# Tuning a minibinder against a putative DNA methyltransferase

The target is a putative DNA methyltransferase from unclassified Caudoviricetes, or possibly one domain of it.

Target sequence: MGKRSNYKRKKRDLYHTPPEALTPVLRFLDPRTKFVEPCAGKAKLILGMEAHGHKCVEAYDIKPLKNNWRGIIRQCDVLDGDWKPKKSHDIIFTNPPWKRSILHPMIELFSDISPTWLLFDSNWANTLQSMQFASRLRAIVVVGRVRWFGGSGGMEDSSFFLFDRPKKNNVTKFYLPSGSLYR

Starting binder: SSDEEDEAVFEAHLDRLESLLTEHNEIRSDSGDALTPEVRASLEELKRSAAESVAEFDARDAPEEAQEELNFYLPAIPIAEETTERMAAAQ

Predicted complex (target, then binder):
């Protein structure tokens, strides 16, 4: 147990996913999937996905943090202006800001470009406001309680949400996890 | 102070682990996911560096926040090893 209360984190309190917490979504990804990470932070999600054999081809953040990923995280507010990925890719994949005034525009922006996997709190799916995205929401994959960087372990139940362009008669599929990543 | 010294040591270990994991991922990708001597060497170095970090964090009684950052890399190593073996077998 750590006892040095004066130890400071190198970054702000950003959520990041432990690499084993990615396991529930991996069965839905083709091998060697190429992805764009528009909210990359310290690149922890990139490192986890690349450890699983996928490749980040472009990365962005409104305020990039120091990291040792070999690529470049470009400073960009992806919601401001004409942002879109420049390189060929299969999906957009990120842990976005959870604030709805930011999250909801990102759902539309990203899923109009490519199939988009977002990792955020499971309870969103139970809100009336989520219903505006019913035509886009293809899948919910439960992850469960996830220990987030800088917080108590198991703070929020999380899910991966798959969005795509609006589709008539869309049916959202709900998937339970298929691995042992829970604490 | 000794607290500043410990923090610098923890940060150096975490930076090294992040760099080694990134380098391994790139070496594997550059090899076309083949299990080459370079890929094996990068996994071996990552494992060695992680063991050194665990020992150093234990020796310095690393605070919870530092230990949480280290705990990101510890499971990433067996994940990377399993991925390398799986992808090489699929060649």
């Amino acid at each position: 147990m750590g006892k040095r209360s004066n130890y400071k984190r190198k970054k702000r309190d950003l959520y990041h996913t432990p690499p084993e917490a990615l396991t529930p979504v991996l069965r839905f990804l083709d091998p060697r999937t190429k992805f764009v990470e528009p909210c990359a932070g310290k690149a922890k999600l990139i490192l986890g996905m690349e450890a699983h054999g996928h490749k980040c081809v472009e990365a962005y953040d409104i305020k990039p943090l120091k990291n040792n990923w070999r690529g470049i995280i470009r400073q960009c507010d992806v919601l401001d202006g004409d942002w879109k990925p420049k390189k060929s890719h299969d999906i957009i994949f990120t842990n976005p800001p959870w604030k709805r005034s930011i999250l909801h525009p990102m759902i539309e922006l990203f899923s109009d470009i490519s199939p988009t996997w977002l990792l955020f709190d499971s309870n969103w799916a139970n809100t009336l406001q989520s219903m505006q995205f019913a035509s886009r929401l293809r899948a919910i994959v439960v992850v469960g309680r996830v220990r987030w960087f800088g917080g108590s372990g198991g703070m929020e139940d999380s899910s991966f949400f798959l969005f795509d362009r609006p589709k008539k008669n869309n049916v959202t599929k709900f998937y339970l996890p298929s691995g042992s990543l829970y604490r | 102070s000794s607290d500043e010294e410990d923090e610098a040591v923890f940060e150096a270990h975490l930076d090294r682990l992040e760099s080694l994991l990134t380098e391994h991922n790139e070496i594997r990708s550059d090899s076309g996911d083949a299990l080459t001597p370079e890929v094996r060497a990068s996994l071996e170095e990552l494992k060695r560096s992680a063991a050194e970090s665990v020992a150093e964090f234990d020796a310095r009684d690393a605070p919870e926040e530092a230990q949480e950052e280290l705990n990101f890399y510890l499971p990433a190593i067996p994940i990377a090893e399993e991925t390398t073996e799986r992808m090489a077998a699929a060649q």

All structures and changes in binding described here are computed predictions, not measurements.

## Along the binder's first and third helices

Binder Asp6, in helix 1, has no steady contact with the target. What does Asp6Tyr do?

Result: Predicted affinity is much lower than for the starting binder, which remains the running best. The candidate cannot be placed reliably on the target, so contacts offer no explanation.

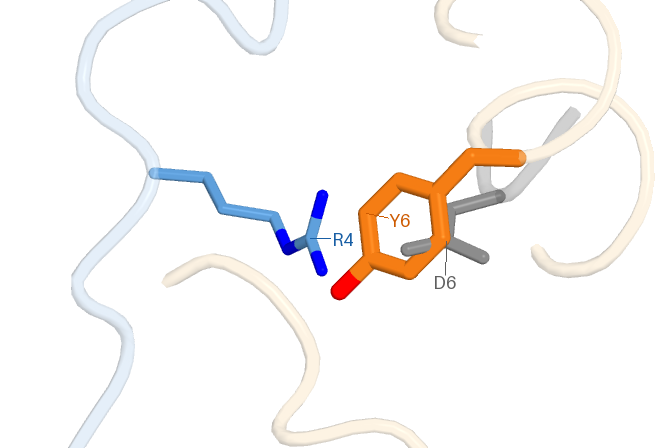
Asp6Tyr overlaid on the earlier pose near target Arg4, with the old side chain gray, the new one orange and the target blue. Here and below, any dashes link polar atoms that lie close in one sampled model; only those that persist from model to model count as bonds in the text.

Further along helix 1, Thr22 rests against target Trp69 and Arg70. How does Thr22Ser fare?

Result: The modelled interface improves greatly, and the mutation is kept. Ser22 retains both contacts and hydrogen-bonds to the Arg70 backbone, while binder Glu23 meets that arginine and binder Glu26 forms a salt bridge with it. Losing a methyl group probably lets the helix settle against this target loop.

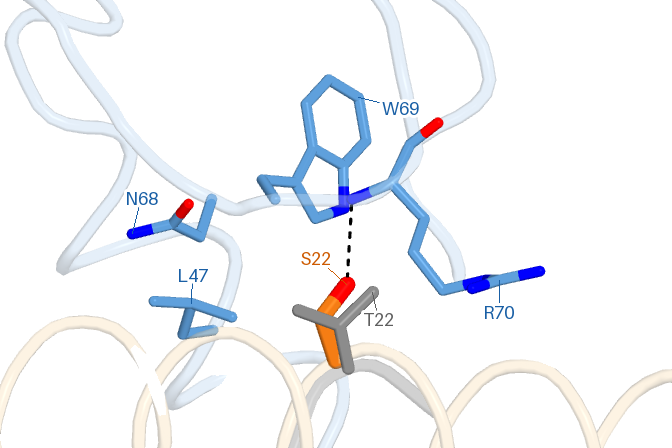
Thr22Ser beside target Asn68, Trp69 and Arg70.

In helix 3, binder Ile79 lies against target Ala51 and His52. What follows from Ile79Ala?

Result: This mutation is predicted to weaken binding sharply. Ala79 reaches only His52, and binder Met87 loses target Gly53. Alanine seems too short to cover this part of the target helix.

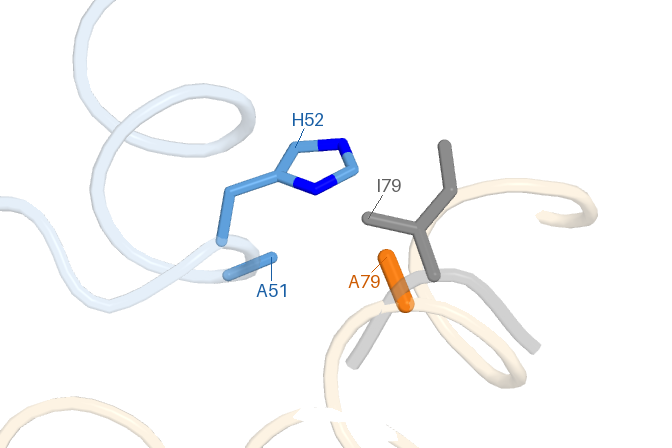
Ile79Ala facing target Ala51 and His52.

Binder Asp15, in helix 1, hydrogen-bonds to target Asn68. What does Asp15Thr change?

Result: Predicted affinity is about the same, and Asp15 stays. Threonine only grazes Asn68, suggesting that this hydrogen bond contributes little.

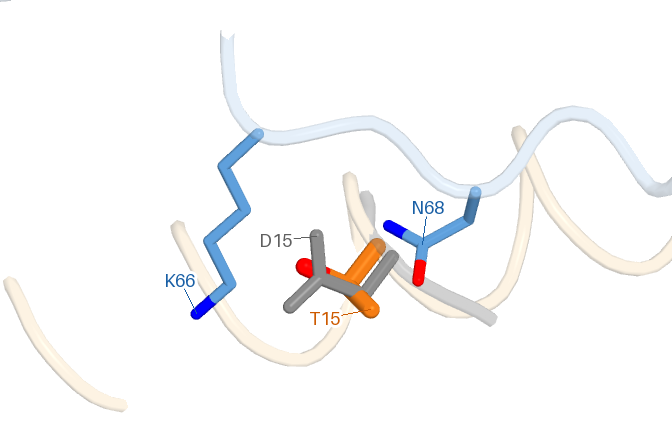
Asp15Thr near target Lys66 and Asn68.

Binder Ser22 touches target Trp69 and Arg70 and bonds to the latter's backbone. How does Ser22Tyr compare?

Result: The modelled interface deteriorates severely, leaving no dependable placement for the binder. With serine ahead of both threonine and tyrosine, the site appears to suit a very small side chain.

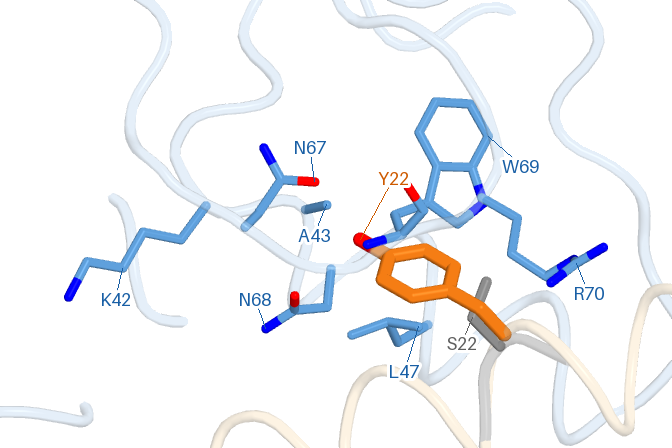
Ser22Tyr overlaid on the earlier pose among target Leu47, Asn68, Trp69 and Arg70.

In the running best, Pro75 of helix 3 has no consistent target partner. What is the effect of Pro75Thr?

Result: Predicted affinity is higher, and this candidate becomes the running best. Thr75 sits against target Pro19. Replacing proline also restores a backbone amide hydrogen, which may steady the helix.

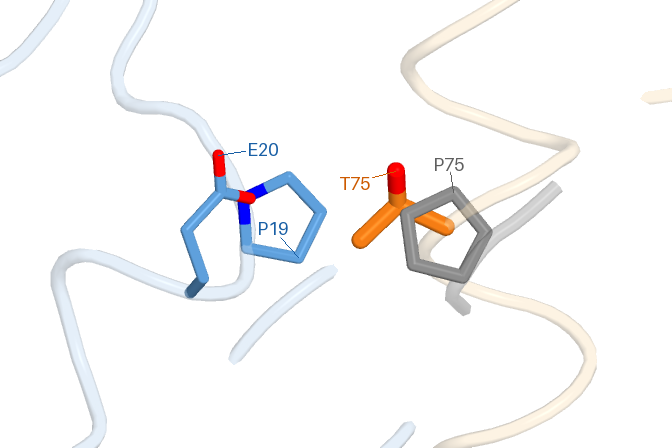
Pro75Thr next to target Pro19 and Glu20.

## Glutamates in and around the interface

Binder Glu85, late in helix 3, makes no lasting target contact. What happens with Glu85Leu?

Result: Predicted binding is essentially unchanged, so the mutation is left behind. Leu85 also finds no partner, which probably explains the indifference despite small contact shifts elsewhere.

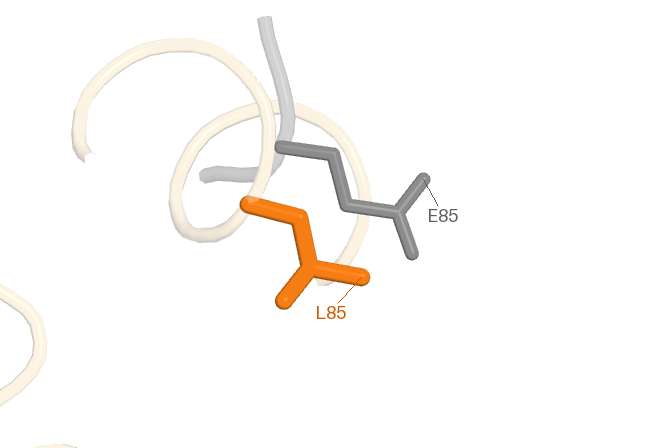
Glu85Leu, with no target residue close enough to show.

Binder Glu26, in helix 1, leans on target Arg70 and forms a salt bridge with it. How does Glu26Gln do?

Result: The modelled interface holds about level, and the running best stands. Gln26 still touches Arg70 and hydrogen-bonds to target Lys55, perhaps offsetting the lost charge pairing.

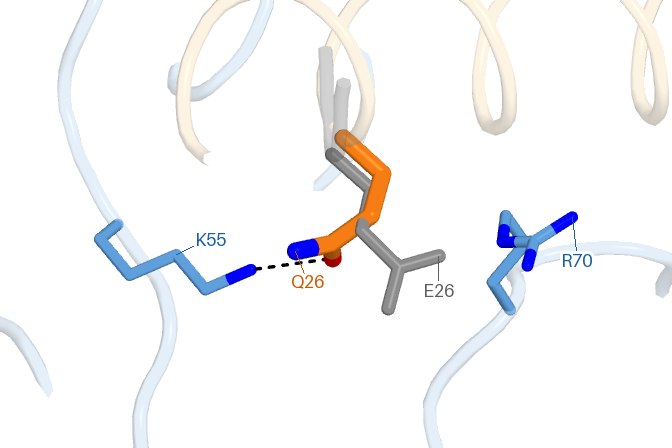
Glu26Gln with target Lys55 and Arg70.

Binder Glu64, in helix 3, lacks a steady target partner. What comes of Glu64Asp?

Result: Predicted affinity hardly moves, and Glu64 is retained. The shorter aspartate keeps the charge and likewise makes no regular contact, so the target probably sees little difference.

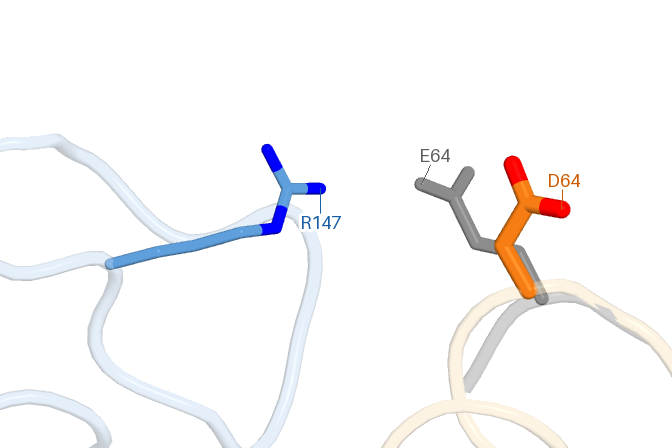
Glu64Asp near target Arg147.

Binder Glu23, in helix 1, lies alongside target Arg70. What does Glu23Asn do?

Result: The mutation is predicted to neither strengthen nor weaken binding appreciably, and is not adopted. Asn23 keeps the contact and adds a hydrogen bond to Arg70, but binder Ser22 stops packing against that arginine. The effects may cancel.

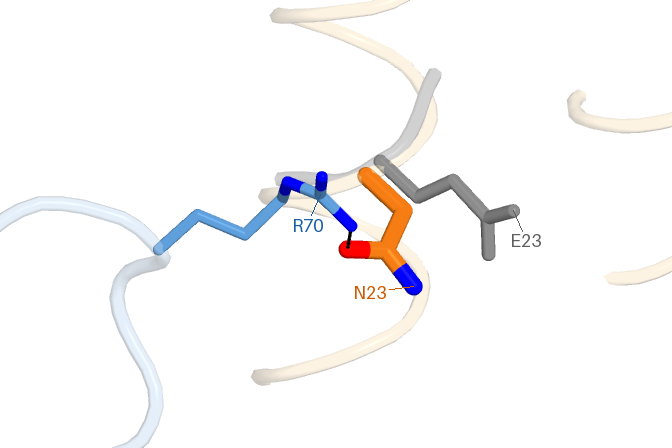
Glu23Asn beside target Arg70.

Binder Glu18, in helix 1, forms a salt bridge with target Lys44, touches Leu47, Asn67 and Asn68, and hydrogen-bonds to Asn68's side chain and backbone. How does Glu18Leu fare?

Result: Predicted affinity is lower. Leu18 contacts target Leu47, Asn68 and Trp69, but its side chain cannot make polar bonds. Nonpolar packing apparently fails to replace the glutamate's network.

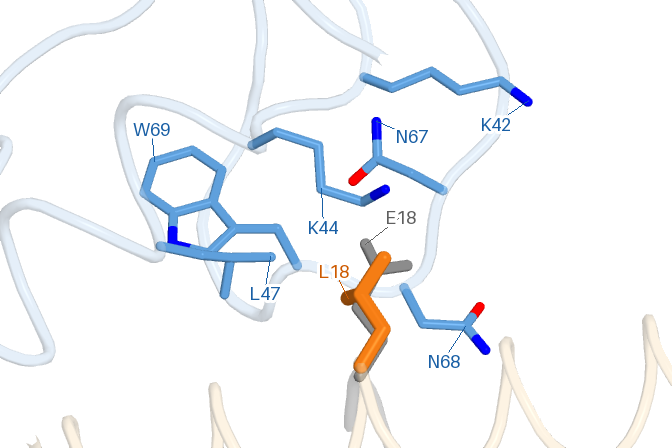
Glu18Leu among target Lys44, Leu47, Asn67, Asn68 and Trp69.

## Facing the target helix at Ala51 and the strand at Arg147

Binder Asn25 touches target Glu50, and Asp33, in a binder loop, pairs with target Arg32. Binder Ile79 now covers target Pro19, Ala51 and His52, while binder Glu85 has no partner. What does Asn25Leu + Asp33Gly + Ile79Ala + Glu85Leu do?

Result: The modelled interface deteriorates, and the set is dropped. Leu25 adds contact with Ala51, Gly33 gives up Arg32, Ala79 keeps only His52, and Leu85 stays unengaged. Ile79Ala is the likeliest cause, given its earlier effect alone, though the mutations at 25 and 33 are not tested separately.

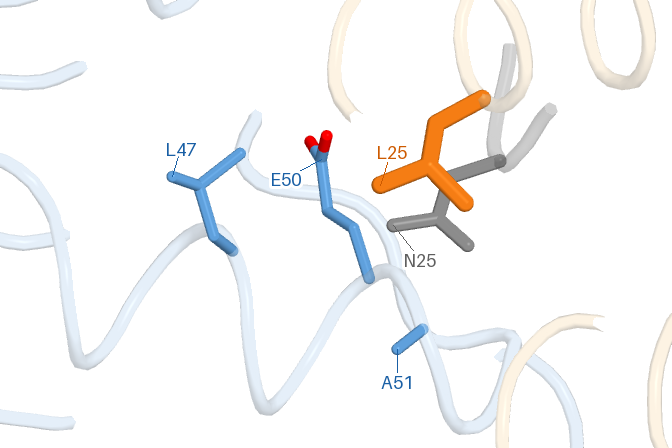
Asn25Leu near target Leu47, Glu50 and Ala51.

Binder Glu26 and Asp33 form salt bridges with target Arg70 and Arg32, respectively. In helix 3, binder Glu68 only brushes target Arg147 and Phe149 to Gly151, and binder Ala76 skims target Pro19 and Ala51. How does Glu26Gln + Asp33Gly + Glu68Tyr + Ala76Leu compare?

Result: The combination is predicted to strengthen binding, and all four mutations enter the running best. Tyr68 lies against target His16, Arg147, Phe149 and Gly150 and hydrogen-bonds to the Arg147 backbone. Leu76 reaches target Pro19, Leu47 and Gly48, and Gln26 bonds to target Lys55. Gly33 scarcely meets target Arg32, but the backbone of binder Gly32 bonds to it.

The larger side chains at 68 and 76 plausibly fill underused surface, but neither can be credited individually. Only Glu26Gln has been tried alone, with little effect.

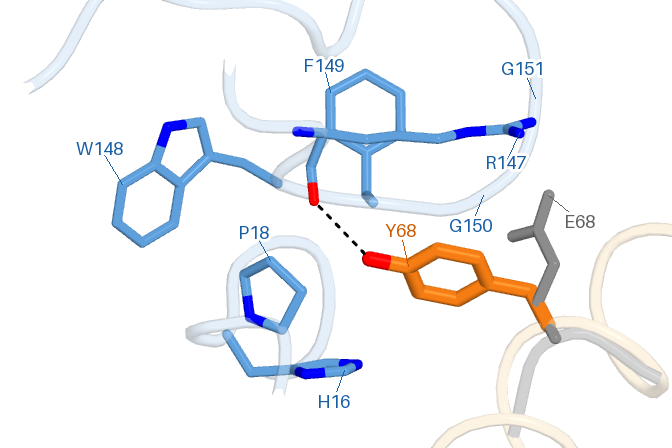
Glu68Tyr with target His16, Arg147, Phe149 and Gly150.

Binder Glu64 now lightly touches target Arg147 and Gly151. What is the effect of Glu64Val?

Result: Predicted affinity is much the same, and the running best is unchanged. Val64 makes no steady contact. As aspartate and valine are both tolerated, this position seems peripheral.

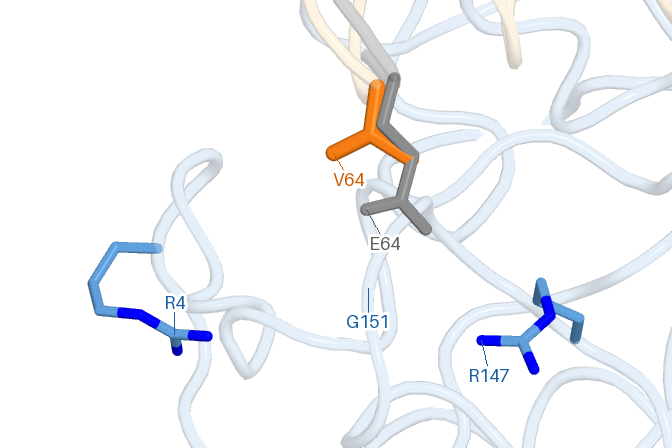
Glu64Val near target Arg4, Arg147 and Gly151.

Binder Glu11 and Leu14, in helix 1, have no regular target contacts. Binder Asn25 touches target Glu50, and binder Leu76 rests on target Pro19, Leu47 and Gly48. What follows from Glu11Phe + Leu14Pro + Asn25Ile + Leu76Gln?

Result: Predicted affinity is far lower, and none of these is kept. Phe11 and Pro14 stay unengaged, Ile25 adds target Ala51, and Gln76 retains only Pro19. Binder Glu18 also loses its salt bridge to target Lys44. Proline may distort helix 1, and polar glutamine may suit the nonpolar patch poorly, but their effects cannot be separated.

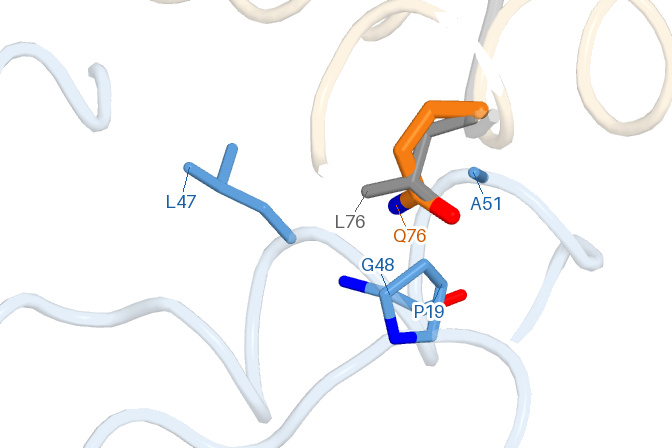
Leu76Gln facing target Pro19, Leu47, Gly48 and Ala51.

## The interface as a whole

The best design overall carries Thr22Ser + Glu26Gln + Asp33Gly + Glu68Tyr + Pro75Thr + Ala76Leu. Its interface is modelled with confidence, and its predicted affinity is far higher than the starting binder's.

Final binder: SSDEEDEAVFEAHLDRLESLLSEHNQIRSDSGGALTPEVRASLEELKRSAAESVAEFDARDAPEEAQYELNFYLTLIPIAEETTERMAAAQ

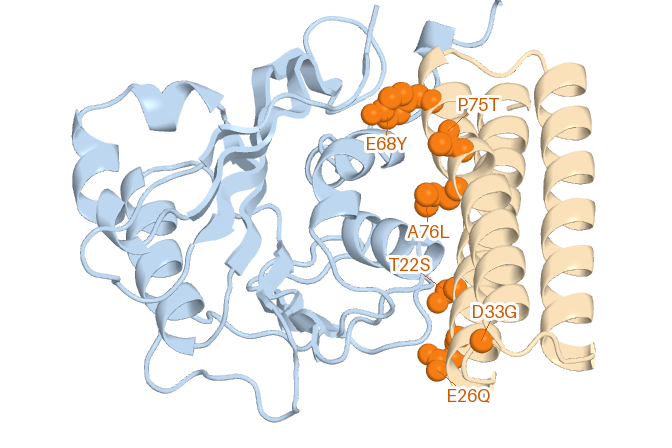
The final complex, with the target pale blue, the binder pale orange and side chains that differ from the start as orange spheres.

On binder helix 1, the predictions favor a small serine at 22, bonded to the backbone of target Arg70, and a glutamate at 18, linking target Lys44 and Asn68. On helix 3, they favor threonine over proline at 75 and a sizeable nonpolar side chain at 79, against target Ala51 and His52.

An aromatic at binder position 68 and leucine at 76 are supported only as part of a group. Binder Phe72 covers target His16, Pro19, Lys44 and Leu47, but is never varied. Binder positions 15, 23, 26, 64 and 85 tolerate the substitutions tried.

The predictions argue against bulk at 22, truncation at 79, a nonpolar replacement at 18 and tyrosine at 6. Less certainly, they also disfavor proline within helix 1 and a polar side chain at 76.